User: My target is a bacterial ribosomal subunit interface protein.

Target sequence: MQVQINTDKNIKGGVPLSNHVQALLETRLHRYRDRLTRIEAHLSDENGHKSGSGGDDKRCVMEARPRGLHPLAVTHVAGNLDQALTGACEKLERLLESTLSQLDDPRGKPLENFD

Starting minibinder, 94 residues: DREEELEWLEDMLDVLKERAKDVPLDDKDELKELKEEMKNFKKQIKKFEKFLNSDDADDEEEFEKLYQKVNDAKLELTNFIYDKLEKEKKKKKQ

In silico complex, binder last:
Amino acid sequence: MQVQINTDKNIKGGVPLSNHVQALLETRLHRYRDRLTRIEAHLSDENGHKSGSGGDDKRCVMEARPRGLHPLAVTHVAGNLDQALTGACEKLERLLESTLSQLDDPRGKPLENFD
Amino acid sequence: DREEELEWLEDMLDVLKERAKDVPLDDKDELKELKEEMKNFKKQIKKFEKFLNSDDADDEEEFEKLYQKVNDAKLELTNFIYDKLEKEKKKKKQ
């Protein structure tokens, strides 16, 4: 499982932030480590110049490729980086669980009733 | 390794094409901007592919430059699409 972390120039963190995000992904997604070929996390600051963003100004986009499938992507916007990361990771976990559970045993969860 | 990076970028282009279909088309200027960002990502992928197939493929400095450019284009397109999808979710809930 390849993990890559990207930040825009408005995000301060460098190597310590990248190490934190990598550790978070490896910990939270550990059970999928043999089912995923790649994960990318993209952190950005949506703040300041866009009135449509509301009060939350940090975005995390997570992209993951399950083995043999097209990539999945989730996004979460929050008031700080940690909340954006955690929210995106939770969405990704749910999406992976649903997607891979469907692949392993499709009889239990019809896709059309996906919540 | 390098072929896996190209495959990943092409897969992400396909994902973003599918997601772009869900972007609301209520503004022709925004639609034009989406098409330009999509075209730019495709262009940077082709430049990256051309480099990987060239005699200069061992140039690590040029690799890093082109890799950063294609990833920047991917991020710009990704952010554009998901920003619009998030804004439309808020607009429908008001």

Where is the site?

Advisor: Binder helices 1 and 3 lie across the target's strands, where His42, Val61 and Ala73 sit among charged residues such as Arg59, Glu63 and Arg65, beside a loop carrying Pro71. All structures and binding outcomes here are computed, not measured. Each round modifies the template, meaning the best design so far.

User: Binder Glu7 grazes target Arg65, while Lys87 has no lasting contact. Is E7Y with K87P worth pursuing?

Advisor: No, it is predicted to bind far worse, with no reliable placement. Proline may disrupt helix 3, though the substitutions aren't tested separately.

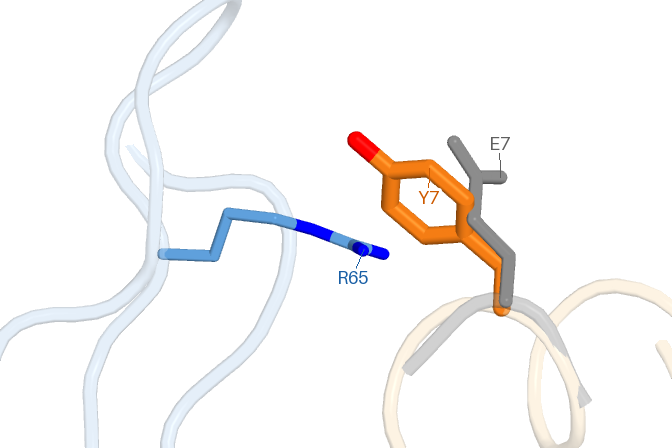
E7Y overlaid on the template's pose near target Arg65, with the old side chain gray, the new orange and target residues blue. Here and below, any dashes link polar atoms that lie close in one sampled model; only those that persist from model to model count as bonds in the text.

User: Binder Pro24 and Lys87 both lack steady target contacts. Is P24K with K87E bad news?

Advisor: No, the prediction is neutral, so the template stays. Neither replacement engages the target, which probably explains the tolerance.

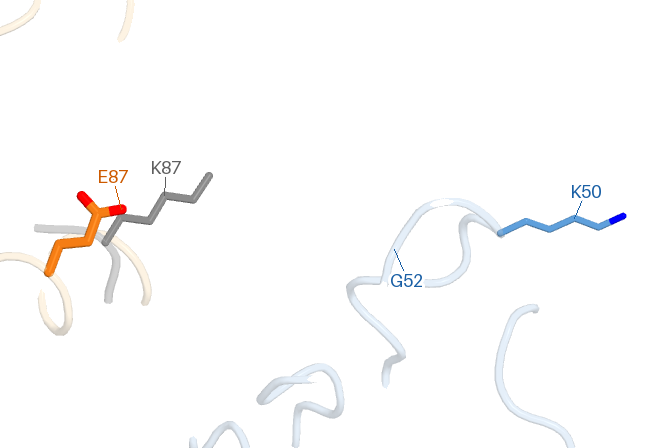
K87E with target Lys50 and Gly52.

User: Binder Asp11 salt-bridges target Arg65 and touches Pro71; binder Glu86 brushes target Thr75. Does D11R with E86D count as a gain?

Advisor: No, modelled binding falls sharply, leaving no dependable pose. The new arginine may repel target Arg65.

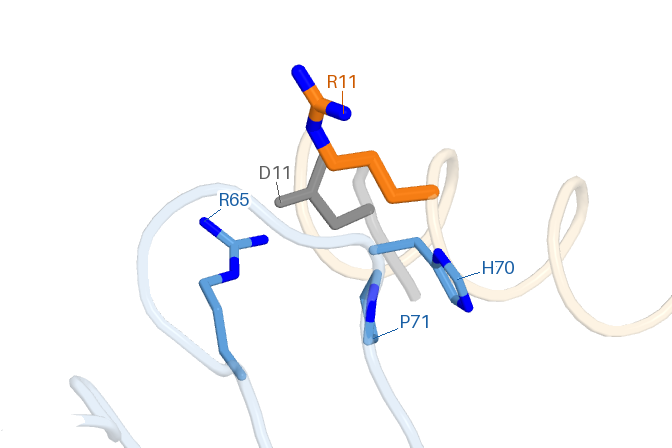
D11R with target Arg65, His70 and Pro71.

User: Binder Leu75 rests against target His42, while Lys90 has no regular partner. Do L75N and K90N favor or disfavor complex formation?

Advisor: They strongly disfavor it in the prediction, and docking becomes uncertain. Losing leucine's nonpolar packing is a plausible cause.

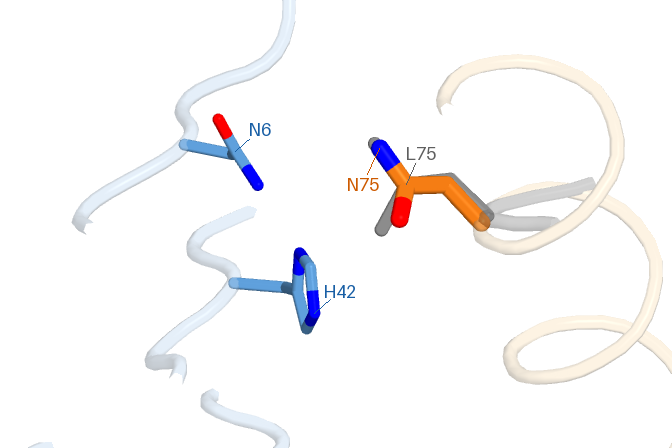
L75N overlaid on the template's pose, with target Asn6 and His42.

User: Binder Lys74 pairs with target Glu40 and Glu63, and binder Glu86 skims target Thr75. Could you tell me whether K74R with E86A improves affinity?

Advisor: No, predicted affinity drops steeply, with no convincing complex. Arginine keeps the charge, so its broader tip may fit poorly, though E86A could contribute.

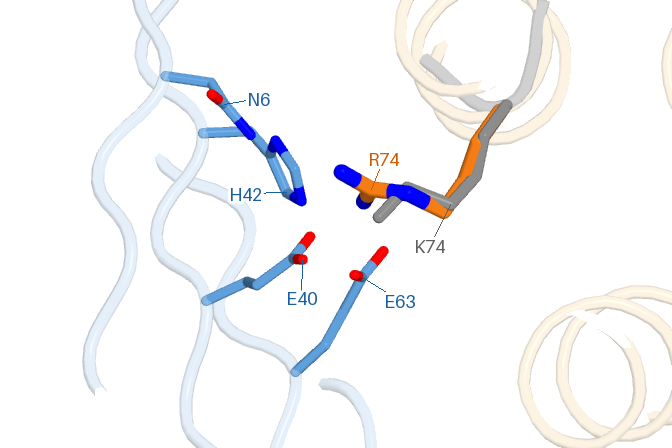
K74R overlaid on the template's pose, with target Glu40 and Glu63.

User: D11N, R19M and L75T replace the binder's partner for target Arg65, a noncontacting arginine and the leucine on target His42. Does this at least match the template?

Advisor: No, it is predicted to fall far short and cannot be placed reliably. Sacrificing both a salt bridge and nonpolar bulk may be responsible.

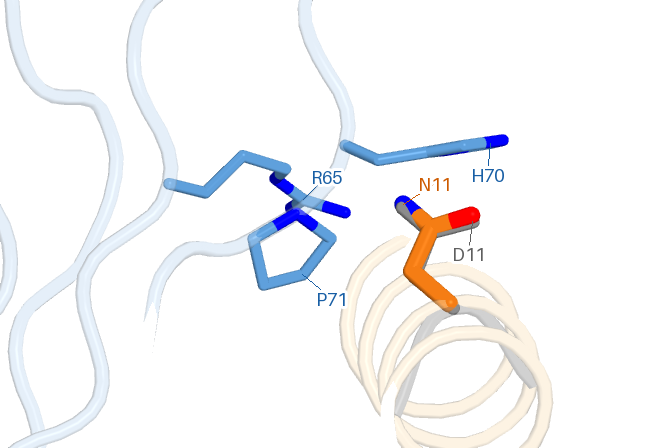
D11N overlaid on the template's pose, with target Arg65 and Pro71.

User: Binder Asp11 meets target Arg65 and Pro71, and binder Thr78 meets target Val61. Is D11Q with T78I worth pursuing?

Advisor: Yes, it is predicted to bind better and becomes the template. Gln11 hydrogen-bonds to target Arg65 and keeps Pro71, while Ile78 stays on Val61. Binder Met12 gains target Ala73, though binder Trp8 loses its hydrogen bond to target Glu40. Isoleucine plausibly suits the nonpolar valine better, but either substitution could be responsible.

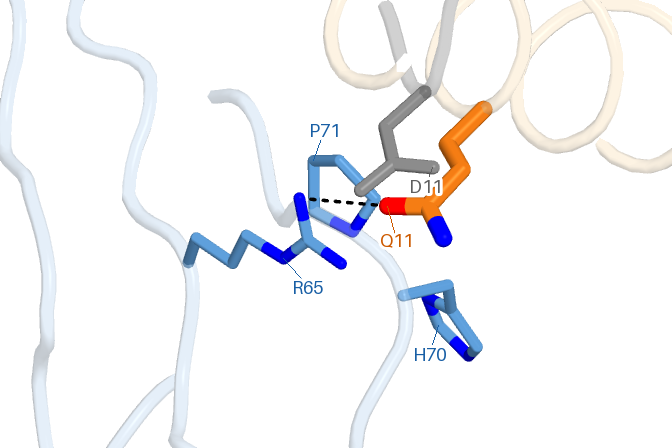
D11Q with target Arg65, His70 and Pro71.

User: Binder Trp8 spreads over target Arg38, Glu40, Glu63, Ala64 and Arg65; binder Asn79 hydrogen-bonds to target Arg59 and Thr75. Is W8Y with N79K bad news?

Advisor: No, good news: computed binding rises greatly, and both carry forward. Tyr8 hydrogen-bonds to target Glu63 and leans on Arg65 and Pro71. Lys79 salt-bridges target Glu46 and lies against Val61 and Arg59, despite the latter's like charge. The new polar pairings may jointly explain the gain.

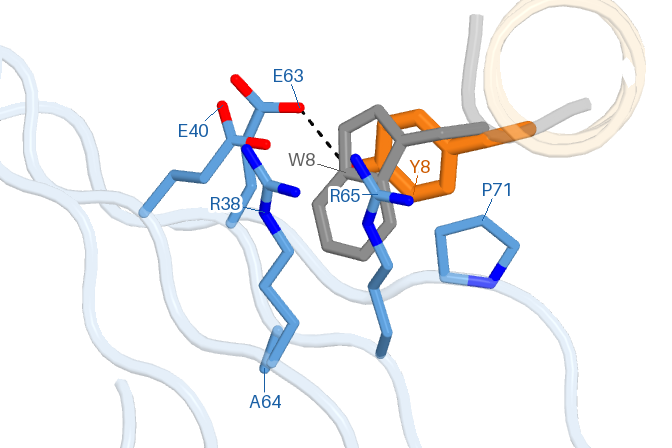
W8Y with target Arg38, Glu40, Glu63, Arg65 and Pro71.

User: Binder Gln11 now touches target Pro71, and binder Leu75 touches target His42 and Val61. Is Q11D with L75V a gain-of-binding variant?

Advisor: No, predicted binding is about level, so the template stands. Asp11 restores the salt bridge to target Arg65, while Val75 keeps His42 but loses Val61. These effects may offset each other.

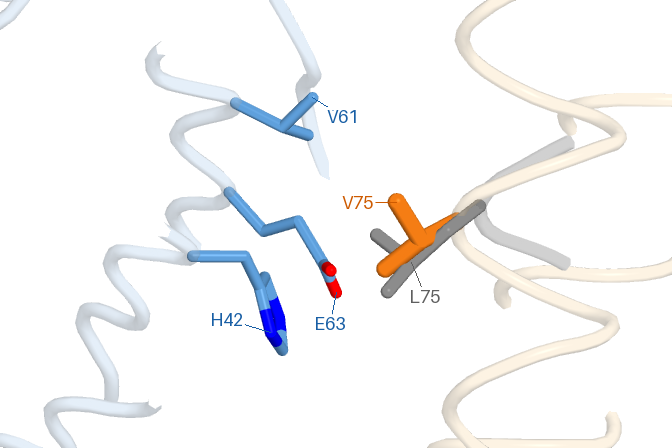
L75V with target His42, Val61 and Glu63.

User: Binder Lys74 and Lys79 pair with target Glu63 and Glu46 respectively; Lys89 has no steady partner. Do K74Y, K79N and K89V favor the complex?

Advisor: No, it is heavily disfavored in the prediction, with no trustworthy arrangement. Removing both lysines' salt bridges is the likely cost.

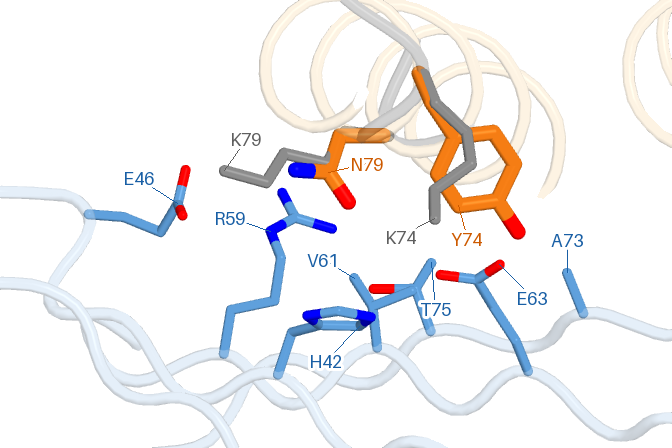
K79N and K74Y overlaid on the template's pose, with target Glu46, Arg59 and Glu63.

User: Binder Arg19 has no stable contact, Leu75 covers target His42 and Val61, and binder Glu86 pairs with target Lys91. Do R19Q, L75F and E86M improve affinity?

Advisor: No, expected affinity drops. Phe75 keeps both neighbors, but Met86 loses the salt bridge. That loss or the ring's bulk could explain it.

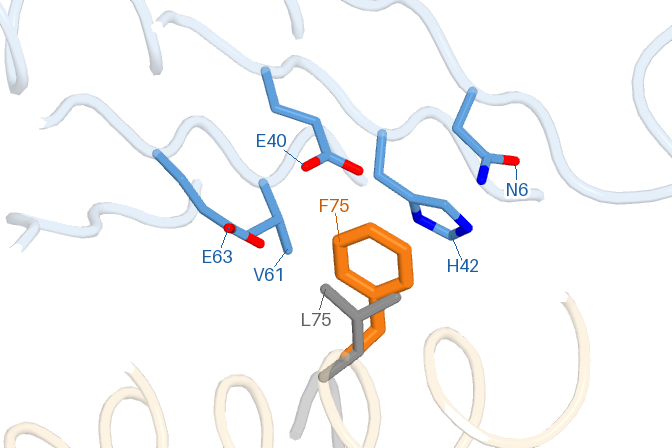
L75F with target His42, Val61 and Glu63.

User: Binder Glu5, Tyr82 and Asp83 contact target Arg65, Ala73 and Arg59 respectively. I need something as good as the template. Do E5R, Y82S and D83N clear that bar?

Advisor: No, predicted binding falls far short, and the pose is unresolved. Stripping two arginines of their acidic partners while removing aromatic packing probably costs too much.

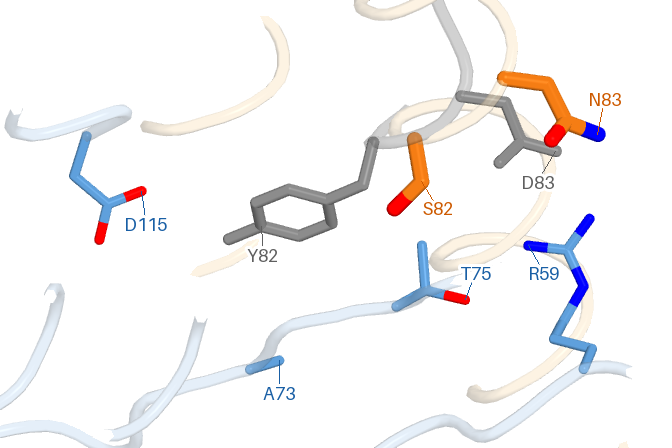
Y82S and D83N overlaid on the template's pose, with target Arg59, Ala73 and Thr75.

User: Binder Tyr8 hydrogen-bonds to target Glu63, while binder Gln11 and Tyr82 touch target Pro71 and Ala73. Are Y8F, Q11N and Y82R worth pursuing together?

Advisor: No, modelled binding is far worse, without a credible pose. Phenylalanine lacks the hydrogen-bonding hydroxyl, though shortening Gln11 or putting a charge against target Ala73 may also hurt.

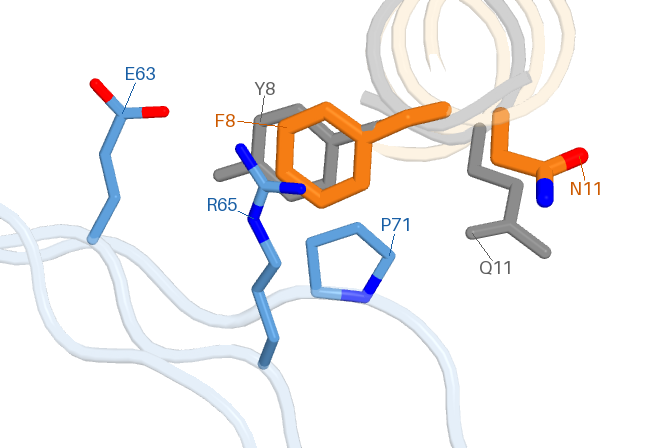
Y8F and Q11N overlaid on the template's pose, with target Glu63, Arg65 and Pro71.

User: Q11H, R19E and L75K change the binder's glutamine on target Pro71, a noncontacting arginine and the leucine on target His42 and Val61. Frankly, is that bad news?

Advisor: Yes, predicted binding suffers, and the binder sits differently. His11 meets target Asn19, Glu19 grazes target Arg28, and Lys75 meets target Arg33. A charge in leucine's place may make the original site less hospitable.

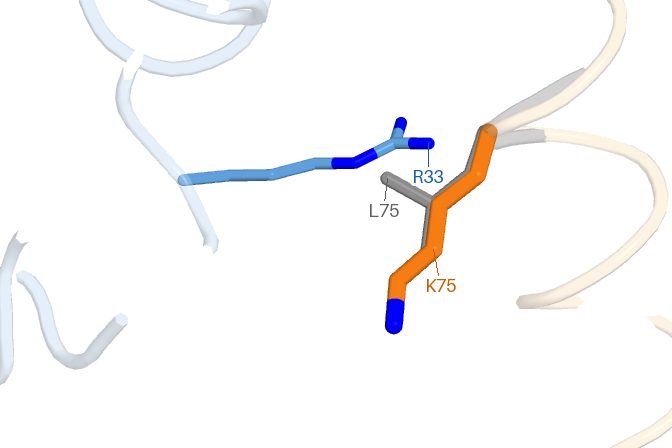
L75K with target Arg33, the old binder overlaid on the new pose.

User: Binder Tyr8 engages target Glu63, Arg65 and Pro71; binder Leu75 engages target His42 and Val61. Should Y8W with L75F be considered a gain?

Advisor: No, the computed loss is large. Trp8 contacts target Arg65, including a backbone hydrogen bond, but lacks the bond to Glu63. Phe75 keeps its neighbors, while binder Glu5 loses its salt bridge to target Arg65. The earlier L75F variant suffers less, which suggests that Tyr8 matters.

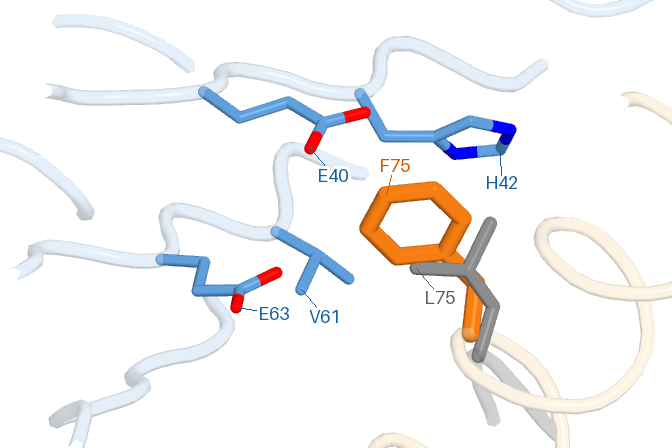
L75F with target Glu40, His42 and Val61.

User: Binder Asp14 and Arg19 make no sustained contact, and Leu75 sits on target His42 and Val61. Is the complex favored or disfavored by D14K, R19D and L75I?

Advisor: Favored, according to the prediction, and all three enter the template. Ile75 keeps the same partners, while Lys14 and Asp19 gain none. Isoleucine may fit more snugly, but the contacts don't explain the improvement.

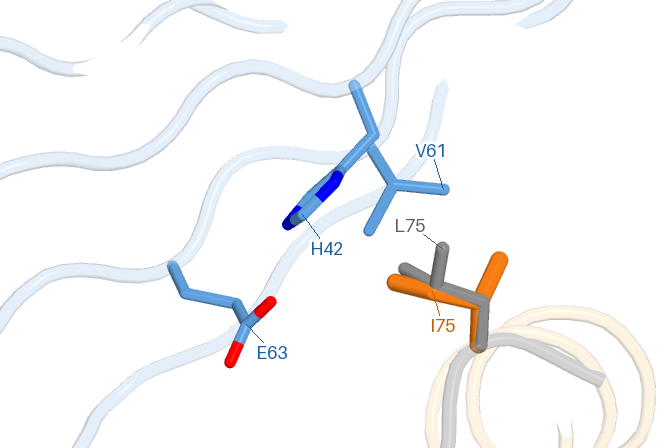
L75I with target His42, Val61 and Glu63.

User: Binder Asp19, Glu62 and Asn71 have no consistent target partners. Would D19K, E62I and N71T improve affinity?

Advisor: No, predicted affinity drops. Thr71 only brushes target His42, and the other two remain unengaged. Binder Glu5 and Lys74 even gain salt bridges to target Arg38 and Glu40, so the contacts leave the decline unexplained.

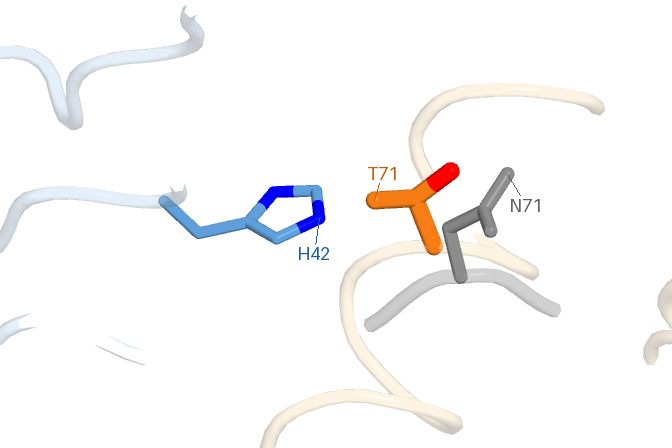
N71T with target His42.

User: Binder Ile75 touches target His42 and Val61, while Lys93 has no lasting contact. Does I75V with K93A at least equal the template?

Advisor: Yes, it roughly matches it in predicted binding, but isn't adopted. Val75 keeps only target His42, and Ala93 stays unengaged. Binder Lys79 picks up target Val61 and binder Lys74 pairs with target Glu40, perhaps compensating.

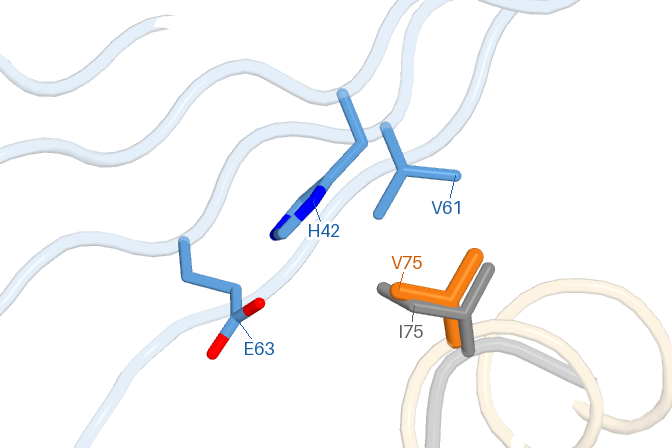
I75V with target His42, Val61 and Glu63.

User: Which design is best overall?

Advisor: The template carrying W8Y, D11Q, D14K, R19D, L75I, T78I and N79K. It has a confidently modelled interface and is predicted to bind far better than the start.

Its sequence: DREEELEYLEQMLKVLKEDAKDVPLDDKDELKELKEEMKNFKKQIKKFEKFLNSDDADDEEEFEKLYQKVNDAKIELIKFIYDKLEKEKKKKKQ

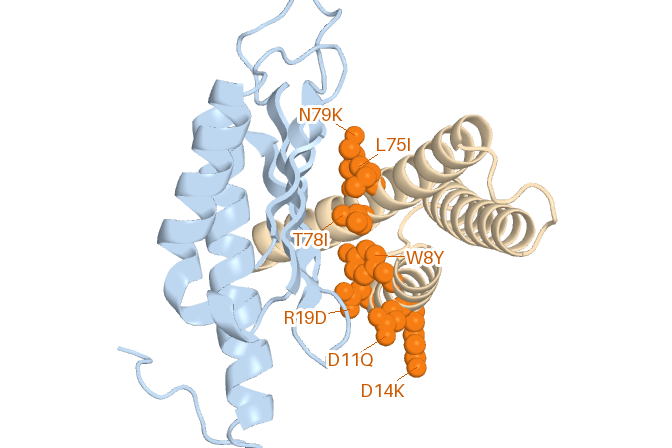
The final complex, with the target pale blue, the binder pale orange and side chains that differ from the start as orange spheres.

User: What does this target want from a binder?

Advisor: The predictions favor compact nonpolar packing bordered by matched polar groups, although the substitutions come in sets, so individual preferences are inferred.

On binder helix 1, they favor tyrosine at 8, hydrogen-bonding to target Glu63, and glutamine or aspartate at 11 beside target Pro71. Binder Met12 and Val15 add packing along that loop. On helix 3, they favor aliphatic residues at 75 and 78, over target His42 and Val61. The best design has isoleucine at both, with leucine or valine workable at 75, and keeps Tyr82 against target Ala73.

Around that packing, binder Lys74 and Lys79 pair with target Glu63 and Glu46, while binder Glu5, Asp83 and Glu86 pair with target Arg65, Arg59 and Lys91.

The predictions argue against polar, charged or aromatic residues at binder position 75, arginine or asparagine at 11, replacing Tyr8, Lys74 or Tyr82, and putting proline into helix 3.